Side-chain edits in a nanobody modelled against the urease accessory protein UreF

A helical methionine, with a tyrosine, a threonine and a valine close by in sequence, marked the site on the target, urease accessory protein UreF from Bacillales. The starting binder was a 126-residue nanobody. All structures and outcomes described here were computed predictions, and none was tested in an experiment.

Target sequence: MMSFLQVAQLVDSAFPTGAFSHSFGLETYVQEERIRTIPDFLTWMEGYIQGTVAPIEGAGVYWSAIWVPAYLQQSRQQSEKQEQEKIKSKLLDLSRRMTGTRLARESREGASKIGKRYLHTVQAVYPESLLGDYAAWIKHERGDANAAIVHGWICAFLQLTPHMAVLSFLYQTVNSMLQNLIRMWSLGQTDGQKIMTALFPLLEREAAAITAEPLLPSQMYTANVMQEIAAMRHESLYSRLFMS

Starting nanobody: QVQLVESGGGLVQAGDSLRLSCAASGRLSRMNALAWFRQAPGKEREFVAAILNYRDITYYADSVRGRFTISKDNAKNTVNLRMNSLKSEDTAIYYCAAIRVEWDLDSDYLDIEFYWGQGTQVTVSS

In silico complex, binder last:
Amino acid sequence: MMSFLQVAQLVDSAFPTGAFSHSFGLETYVQEERIRTIPDFLTWMEGYIQGTVAPIEGAGVYWSAIWVPAYLQQSRQQSEKQEQEKIKSKLLDLSRRMTGTRLARESREGASKIGKRYLHTVQAVYPESLLGDYAAWIKHERGDANAAIVHGWICAFLQLTPHMAVLSFLYQTVNSMLQNLIRMWSLGQTDGQKIMTALFPLLEREAAAITAEPLLPSQMYTANVMQEIAAMRHESLYSRLFMS
Amino acid sequence: QVQLVESGGGLVQAGDSLRLSCAASGRLSRMNALAWFRQAPGKEREFVAAILNYRDITYYADSVRGRFTISKDNAKNTVNLRMNSLKSEDTAIYYCAAIRVEWDLDSDYLDIEFYWGQGTQVTVSS
């Protein structure tokens, strides 16, 4: 019951997840009339979650949730600096890889701002979580703030399962984009909730898939490269396709 | 390395369906994705669809989403593109591709290699 309240708090309104996702893509698709109906939105959302958010950000949440418990145990016992440094290195490497999946500089800077805001808020609400350590690492070493890493970390601190960490992150992402759709289409809130309910089976399937077979950090770039190719928005990548 | 041979192209009417197939051979275990691209006369080659080796996750260009379906048949070592509701703007040479990505952030190394088939012509008449 306490874990339910903690999840409800994390996914509700106060945490900076709304701009985290690719809301710019959604708004553009709506303005260009590529998404015109609720079925269009559901189809687009399924593709976006399965092809981009779940395999990259979802995996990031998973790996953070898996690694952080050992870091917290070692820190409390102050017993083995070598193991703490190993986990720190893995988390920093993960942060750089997730940032690297964003080929556009503006997208990387936006994701960093969202990650820093989430980190600051959670650090203030749960100071015992040791997210202050992650904040210090970003400031002094090669690493990046990432909302998925923060979310996996805080969920692990609160003793939520990796599955719940991933599922709640996917819910938060979808809900943020749905609120943008509600605003753009002036939908009634009840209609918005019907759409959200219709997406629950997708969120459950993706969270289960990620926890069963998460994308390795070394594999994350492949998923994002296909998204960038599909959008044909990155000139250097386009040149490599046709100049080789 | 990898060899790709497309088949299934031809002349069809708008609204028809067509199925392209790509037979792949060679060292596919090192490939991260298989894809279809196309090139219309006087235009640059453009992305159509891709399928990752990881969970067979699929991606589609917006112009074909909902109409085209990419799939793999691992037993036959083929990648297929089922094209429904064809339009005249789908007329192009369709190329199969295998994609290898090597990524090492510590050395700032990113290498994306494409292995291309010869292409197959699809013509959609109105």

Residues were numbered sequentially along each chain, not by an antibody scheme. Each variant was made from, and compared with, the best design up to that point, called the parent.

On first assessment, p.Arg55Gly was predicted to help binding greatly. Arg55, in the nanobody's CDR2, had formed a salt bridge with target Glu206 and lain against Ala209, whereas glycine only grazed Glu213. Binder Tyr54 left Glu213 and Pro214 for Gln219, binder Ile57 reached Leu215, and the backbone of binder Thr58 gained a hydrogen bond to Gln50. Glycine may have let the loop settle into a better position. The edit was carried forward.

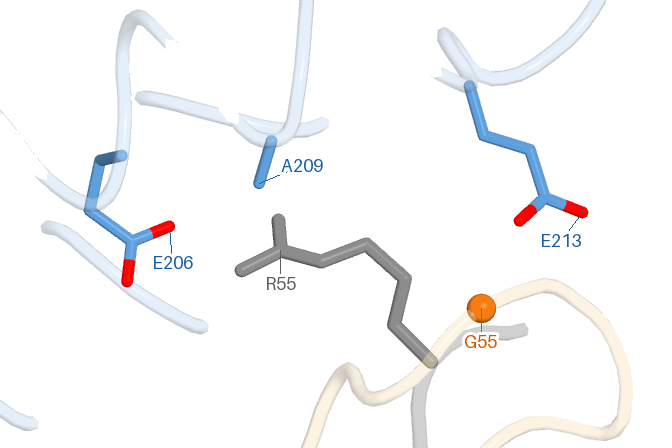
The p.Arg55Gly edit beside target Glu206, Ala209 and Glu213, with the old side chain gray, the new one orange and target residues blue. The close-ups each come from a single predicted structure, whose polar contacts are dashed; only those that persist from model to model count as bonds in the text.

For the p.Tyr59Leu variant, predicted affinity declined steeply. This CDR2 tyrosine had hydrogen-bonded to the backbones of target Gly51 and Ala223 while packing against both, and against Met226 and Gln227. The nanobody adopted a different pose, in which leucine merely brushed Ser218, Met220, Tyr221 and Met226. Lacking both the ring and the hydroxyl, leucine probably could not bridge the two target segments.

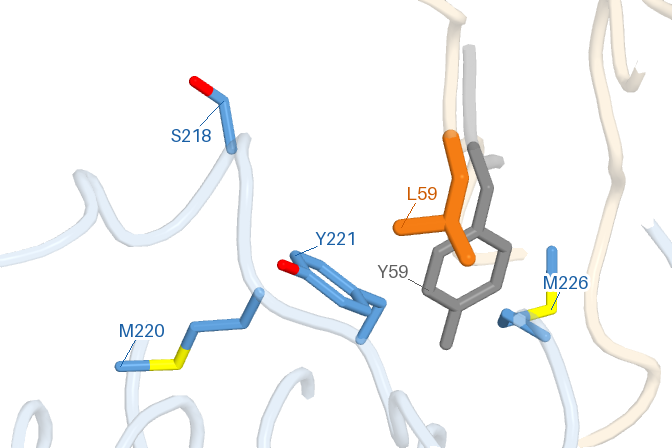
The p.Tyr59Leu edit with target Ser218, Met220, Tyr221 and Met226, the old binder overlaid on the new pose.

Incorporating p.Asn32Gly and p.Ile99Arg was predicted to reduce affinity sharply. Asn32 in CDR1 had packed against and hydrogen-bonded to target Thr222, and Ile99 in CDR3 had rested on Met226. No reliable pose emerged. A charge against the nonpolar methionine was a plausible liability, but could not be separated from the loss of asparagine.

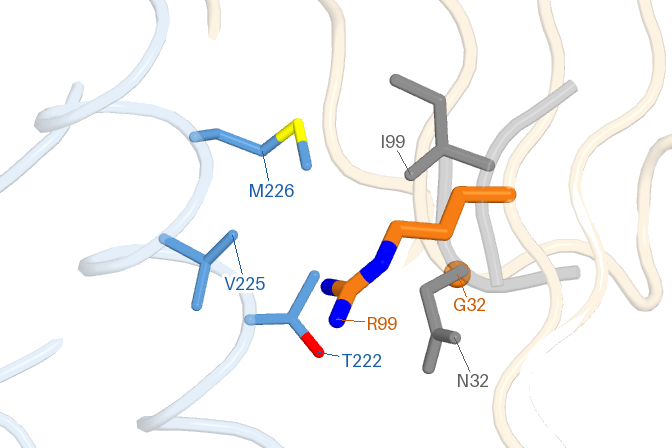
The p.Ile99Arg and p.Asn32Gly edits with target Thr222, Val225 and Met226, the variant overlaid on the earlier pose.

The result for p.Asn32His with p.Leu105Trp was much poorer predicted binding. Histidine still touched target Thr222, without the hydrogen bond. In CDR3, Leu105 had lain along target Arg96 and Arg97, while tryptophan met Arg96, Thr99 and Arg142. The pose shifted: binder Phe37 gained Ile229, but Ala33 and Leu52 both lost Met226, and Leu52 also lost Ala223. Either larger side chain might have displaced the nanobody.

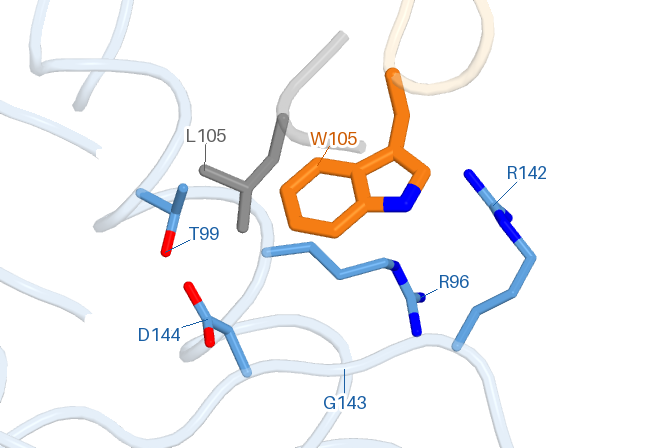
The p.Leu105Trp edit with target Arg96, Thr99 and Arg142, the old binder overlaid on the new pose.

The form carrying p.Arg30Asp and p.Trp103Tyr was expected to grip the target less tightly. Position 30 in CDR1 made no consistent contact with either side chain, and tyrosine in CDR3 met target Tyr221 as tryptophan had. The backbone bond from binder Thr58 to Gln50 disappeared, but the local contacts did not show whether the smaller ring or the reversed charge was responsible.

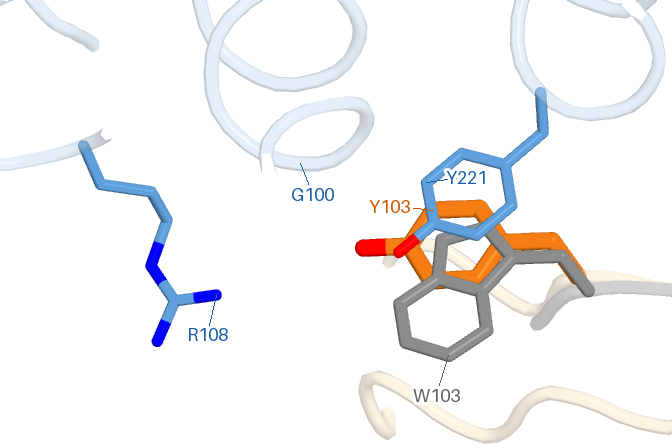
The p.Trp103Tyr edit with target Gly100, Arg108 and Tyr221.

Together, p.Ala33Val and p.Thr58Leu yielded a binder predicted to hold far less firmly than the parent. Ala33 in CDR1 had sat against target Met226, and Thr58 in CDR2 had bonded to Gln50 through both backbone and side chain. The variant could not be placed with confidence. Valine may have crowded the methionine, and leucine had no hydroxyl to offer the glutamine.

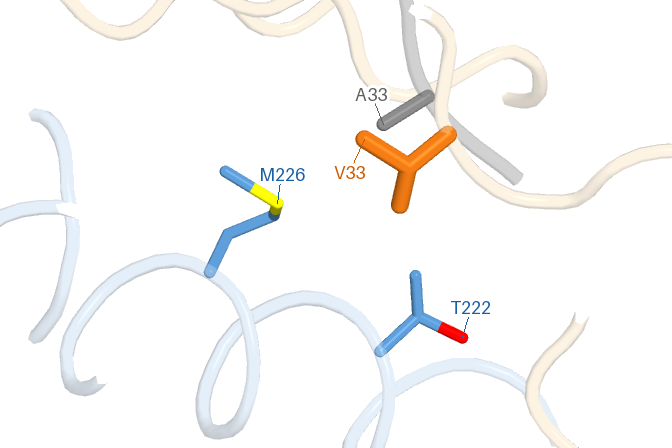
The p.Ala33Val edit with target Thr222 and Met226.

The pair p.Ile99Thr and p.Leu110Ile appeared in the model to hurt binding severely. In the parent's CDR3, Ile99 had covered target Met226 and Leu110 had met Tyr221; the variant had no dependable pose. Threonine, like arginine earlier, brought polarity to a nonpolar contact, although the altered branching at 110 might also have mattered.

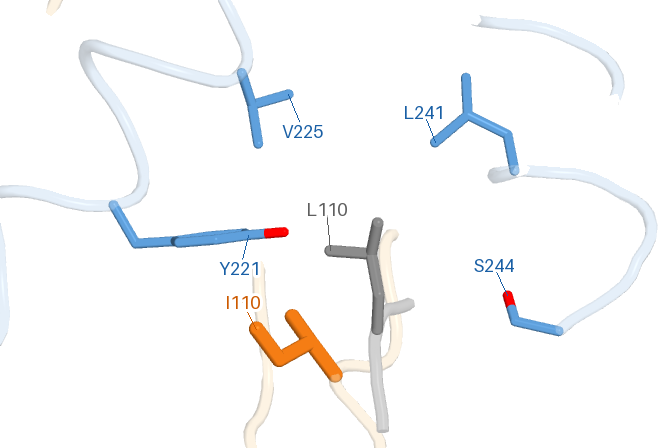
The p.Leu110Ile edit with target Tyr221, Val225, Leu241 and Ser244, the variant overlaid on the earlier pose.

With p.Tyr54Leu and p.Phe114Trp, computed affinity fell markedly. The CDR2 tyrosine had packed against target Leu215 and Gln219, and Phe114 in CDR3 had only skimmed Ile229. The binding mode became uncertain. Losing a flat ring at 54 or adding bulk at 114 could each have contributed.

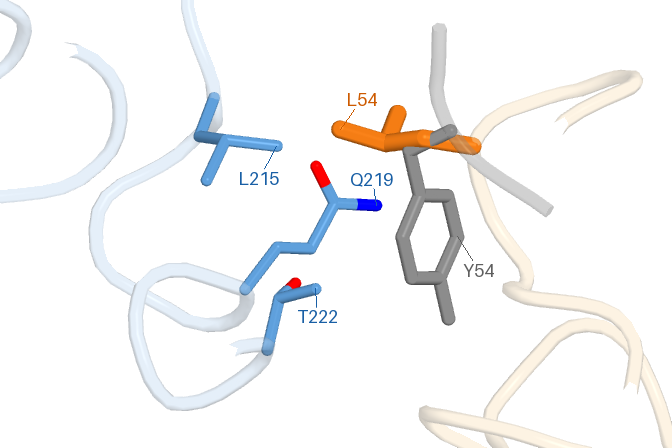
The p.Tyr54Leu edit with target Leu215, Gln219 and Thr222.

Introducing p.Leu52Gln and p.Asp106Gly was expected to lower affinity greatly. Leu52 in CDR2 had contacted target Ala223 and Met226, and Asp106 in CDR3 had paired with Arg142. No credible complex was obtained. One edit put an amide on a nonpolar patch and the other removed a salt bridge, so either could have been costly.

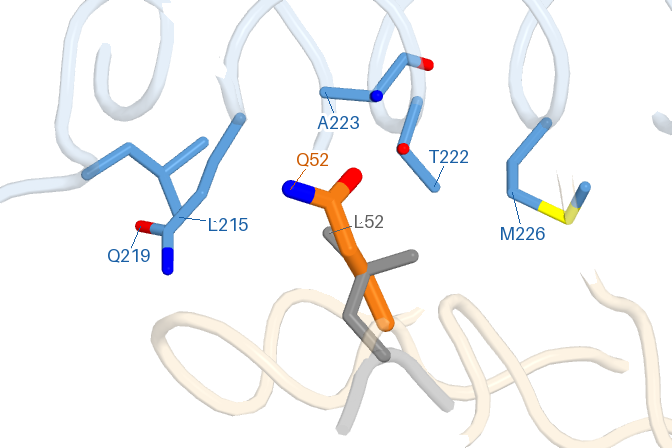
The p.Leu52Gln edit with target Thr222, Ala223 and Met226, the variant overlaid on the earlier pose.

For p.Asn32Ser alone, the outcome was poorer predicted binding. Serine stayed against target Thr222 but made no hydrogen bond to it, and binder Thr58 again lost its backbone bond to Gln50. Asparagine's size and shape may have helped seat the nanobody, consistent with the variants bearing glycine or histidine there.

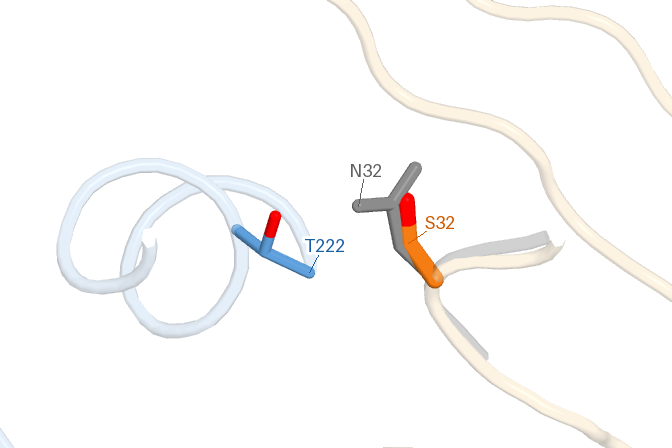
The p.Asn32Ser edit with target Thr222.

The p.Leu105Val form was predicted to grip about as tightly as the parent. Valine kept leucine's contacts with target Arg96 and Arg97, suggesting that a smaller aliphatic group sufficed against their hydrocarbon stems. Binder Trp103 gained Arg97 and Asp106 gained a salt bridge to Arg96, while Val101 lost Tyr221 and Asn32 lost its hydrogen bond to Thr222. That bond alone therefore seemed dispensable. The parent was retained.

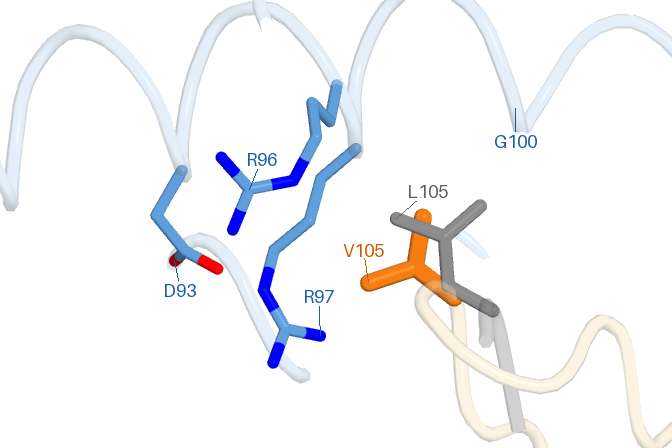
The p.Leu105Val edit with target Asp93, Arg96, Arg97 and Gly100.

Combining p.Tyr54Phe and p.Val101Ile gave a binder expected to hold more firmly than the parent. Phenylalanine preserved the contacts with target Leu215 and Gln219, so the hydroxyl appeared unnecessary. In CDR3, isoleucine kept valine's contacts with Tyr221 and Val225, reached Met226 and added a backbone hydrogen bond to Tyr221, although binder Ala33 lost Met226. The extra carbon may have filled the site better, but neither edit was tried alone. Both were carried forward.

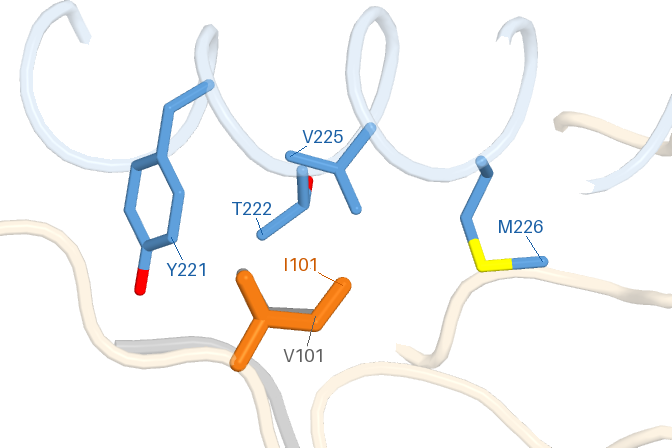
The p.Val101Ile edit with target Tyr221, Thr222, Val225 and Met226.

In the model, p.Leu52Phe with p.Phe114Val seemed to damage binding badly. Leu52 had lain on target Met226 and Phe114 on Phe242, and the variant found no trustworthy pose. A rigid ring may have been too large beside the methionine, or valine too short at 114.

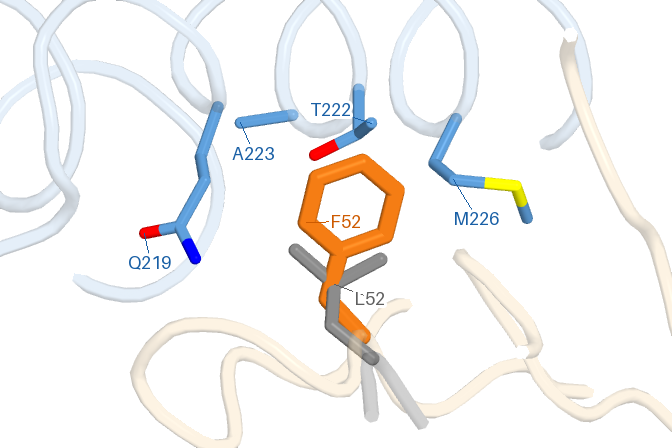
The p.Leu52Phe edit with target Gln219, Thr222, Ala223 and Met226, the variant overlaid on the earlier pose.

For the variant with p.Asn53Thr and p.Gly55Arg, predicted affinity improved. Position 53 in CDR2 had no stable target contact before or after. Where glycine had grazed target Glu213, arginine formed a salt bridge with it, hydrogen-bonded to the backbones of Glu213 and Pro214, and packed against Glu213 and Leu215. Binder Ala33 regained Met226 as Leu52 lost it. The starting arginine had reached toward Glu206 instead, so its value probably depended on the surrounding loop, possibly including Thr53. Both edits entered the parent.

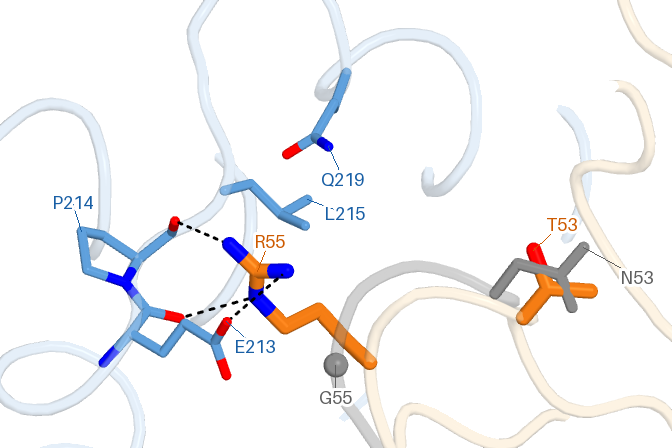
The p.Gly55Arg and p.Asn53Thr edits with target Glu213, Pro214, Leu215 and Gln219.

Incorporating p.Phe54Trp was predicted to reduce affinity. Tryptophan retained target Leu215 and Gln219 but not Thr222. Binder Arg55 lost its bond to Pro214, and both it and Ile57 lost Leu215, while binder Leu110 gained a contact with target Leu103. The larger ring apparently disturbed its CDR2 neighbors.

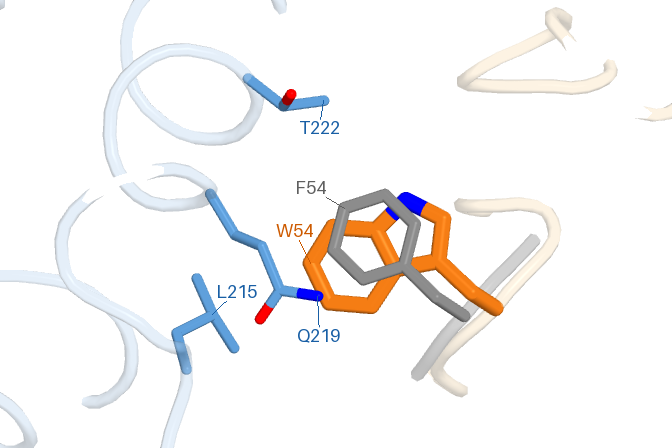
The p.Phe54Trp edit with target Leu215, Gln219 and Thr222.

The net effect of p.Met31Ile and p.Ile101Val was weaker computed binding. Position 31 in CDR1 had no lasting target contact in either form. Valine still met target Tyr221 and Val225 but gave up Met226 and the backbone bond to Tyr221. This mirrored the earlier gain with isoleucine, although an effect of the edit at 31 was not excluded.

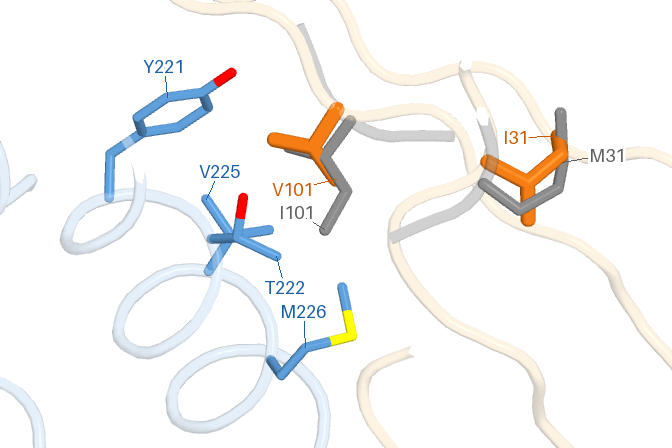
The p.Ile101Val and p.Met31Ile edits with target Tyr221, Thr222, Val225 and Met226.

The p.Phe114Leu form was expected to grip about as well as the parent. Leucine took over phenylalanine's contact with target Leu241, and binder Trp116 gained Phe242. This position seemed not to require an aromatic ring. The parent was kept.

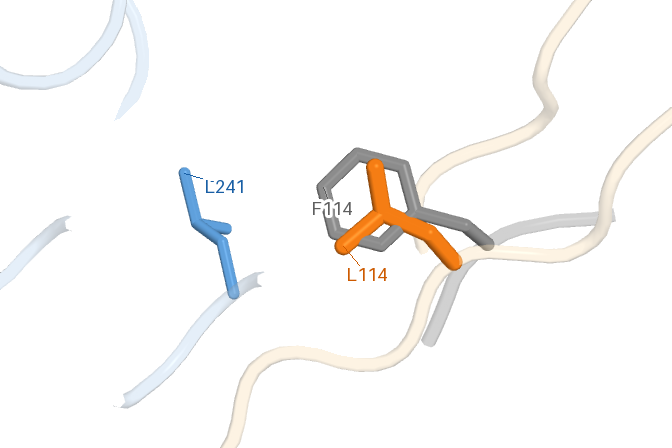
The p.Phe114Leu edit with target Leu241.

The best design overall carried p.Asn53Thr, p.Tyr54Phe and p.Val101Ile, with arginine restored at 55. It had a confidently modelled interface and was predicted to bind far better than the starting nanobody.

Final nanobody: QVQLVESGGGLVQAGDSLRLSCAASGRLSRMNALAWFRQAPGKEREFVAAILTFRDITYYADSVRGRFTISKDNAKNTVNLRMNSLKSEDTAIYYCAAIRIEWDLDSDYLDIEFYWGQGTQVTVSS

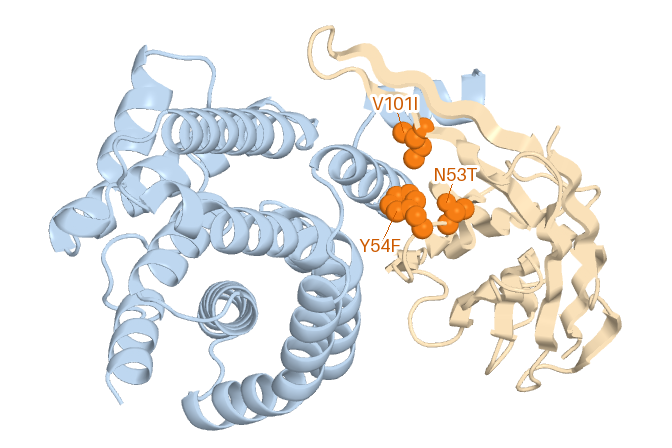
The whole final complex, with the target pale blue, the binder pale orange and side chains that differ from the start as orange spheres.

The predictions favored nonpolar cover for target Tyr221, Val225 and Met226, supplied by binder Ala33, Ile99, Ile101 and Trp103, with Asn32 and Leu52 against Thr222. In CDR2 they favored Tyr59 bonded to the backbones of Gly51 and Ala223, Thr58 bonded to Gln50, and a single aromatic ring at 54 against Leu215. Arginine at 55 was favored in the loop that let it reach Glu213. Binder Asp62 and Asp106 supplied counter-charges for target Arg34 and Arg142. Valine served as well as leucine at 105, and leucine as well as phenylalanine at 114.

The clearest things to avoid, according to single edits in the model, were leucine at 59, serine at 32 and tryptophan at 54. Paired edits argued, less conclusively, against polar side chains at 52 and 99 and against added bulk at 33, 52 and 105.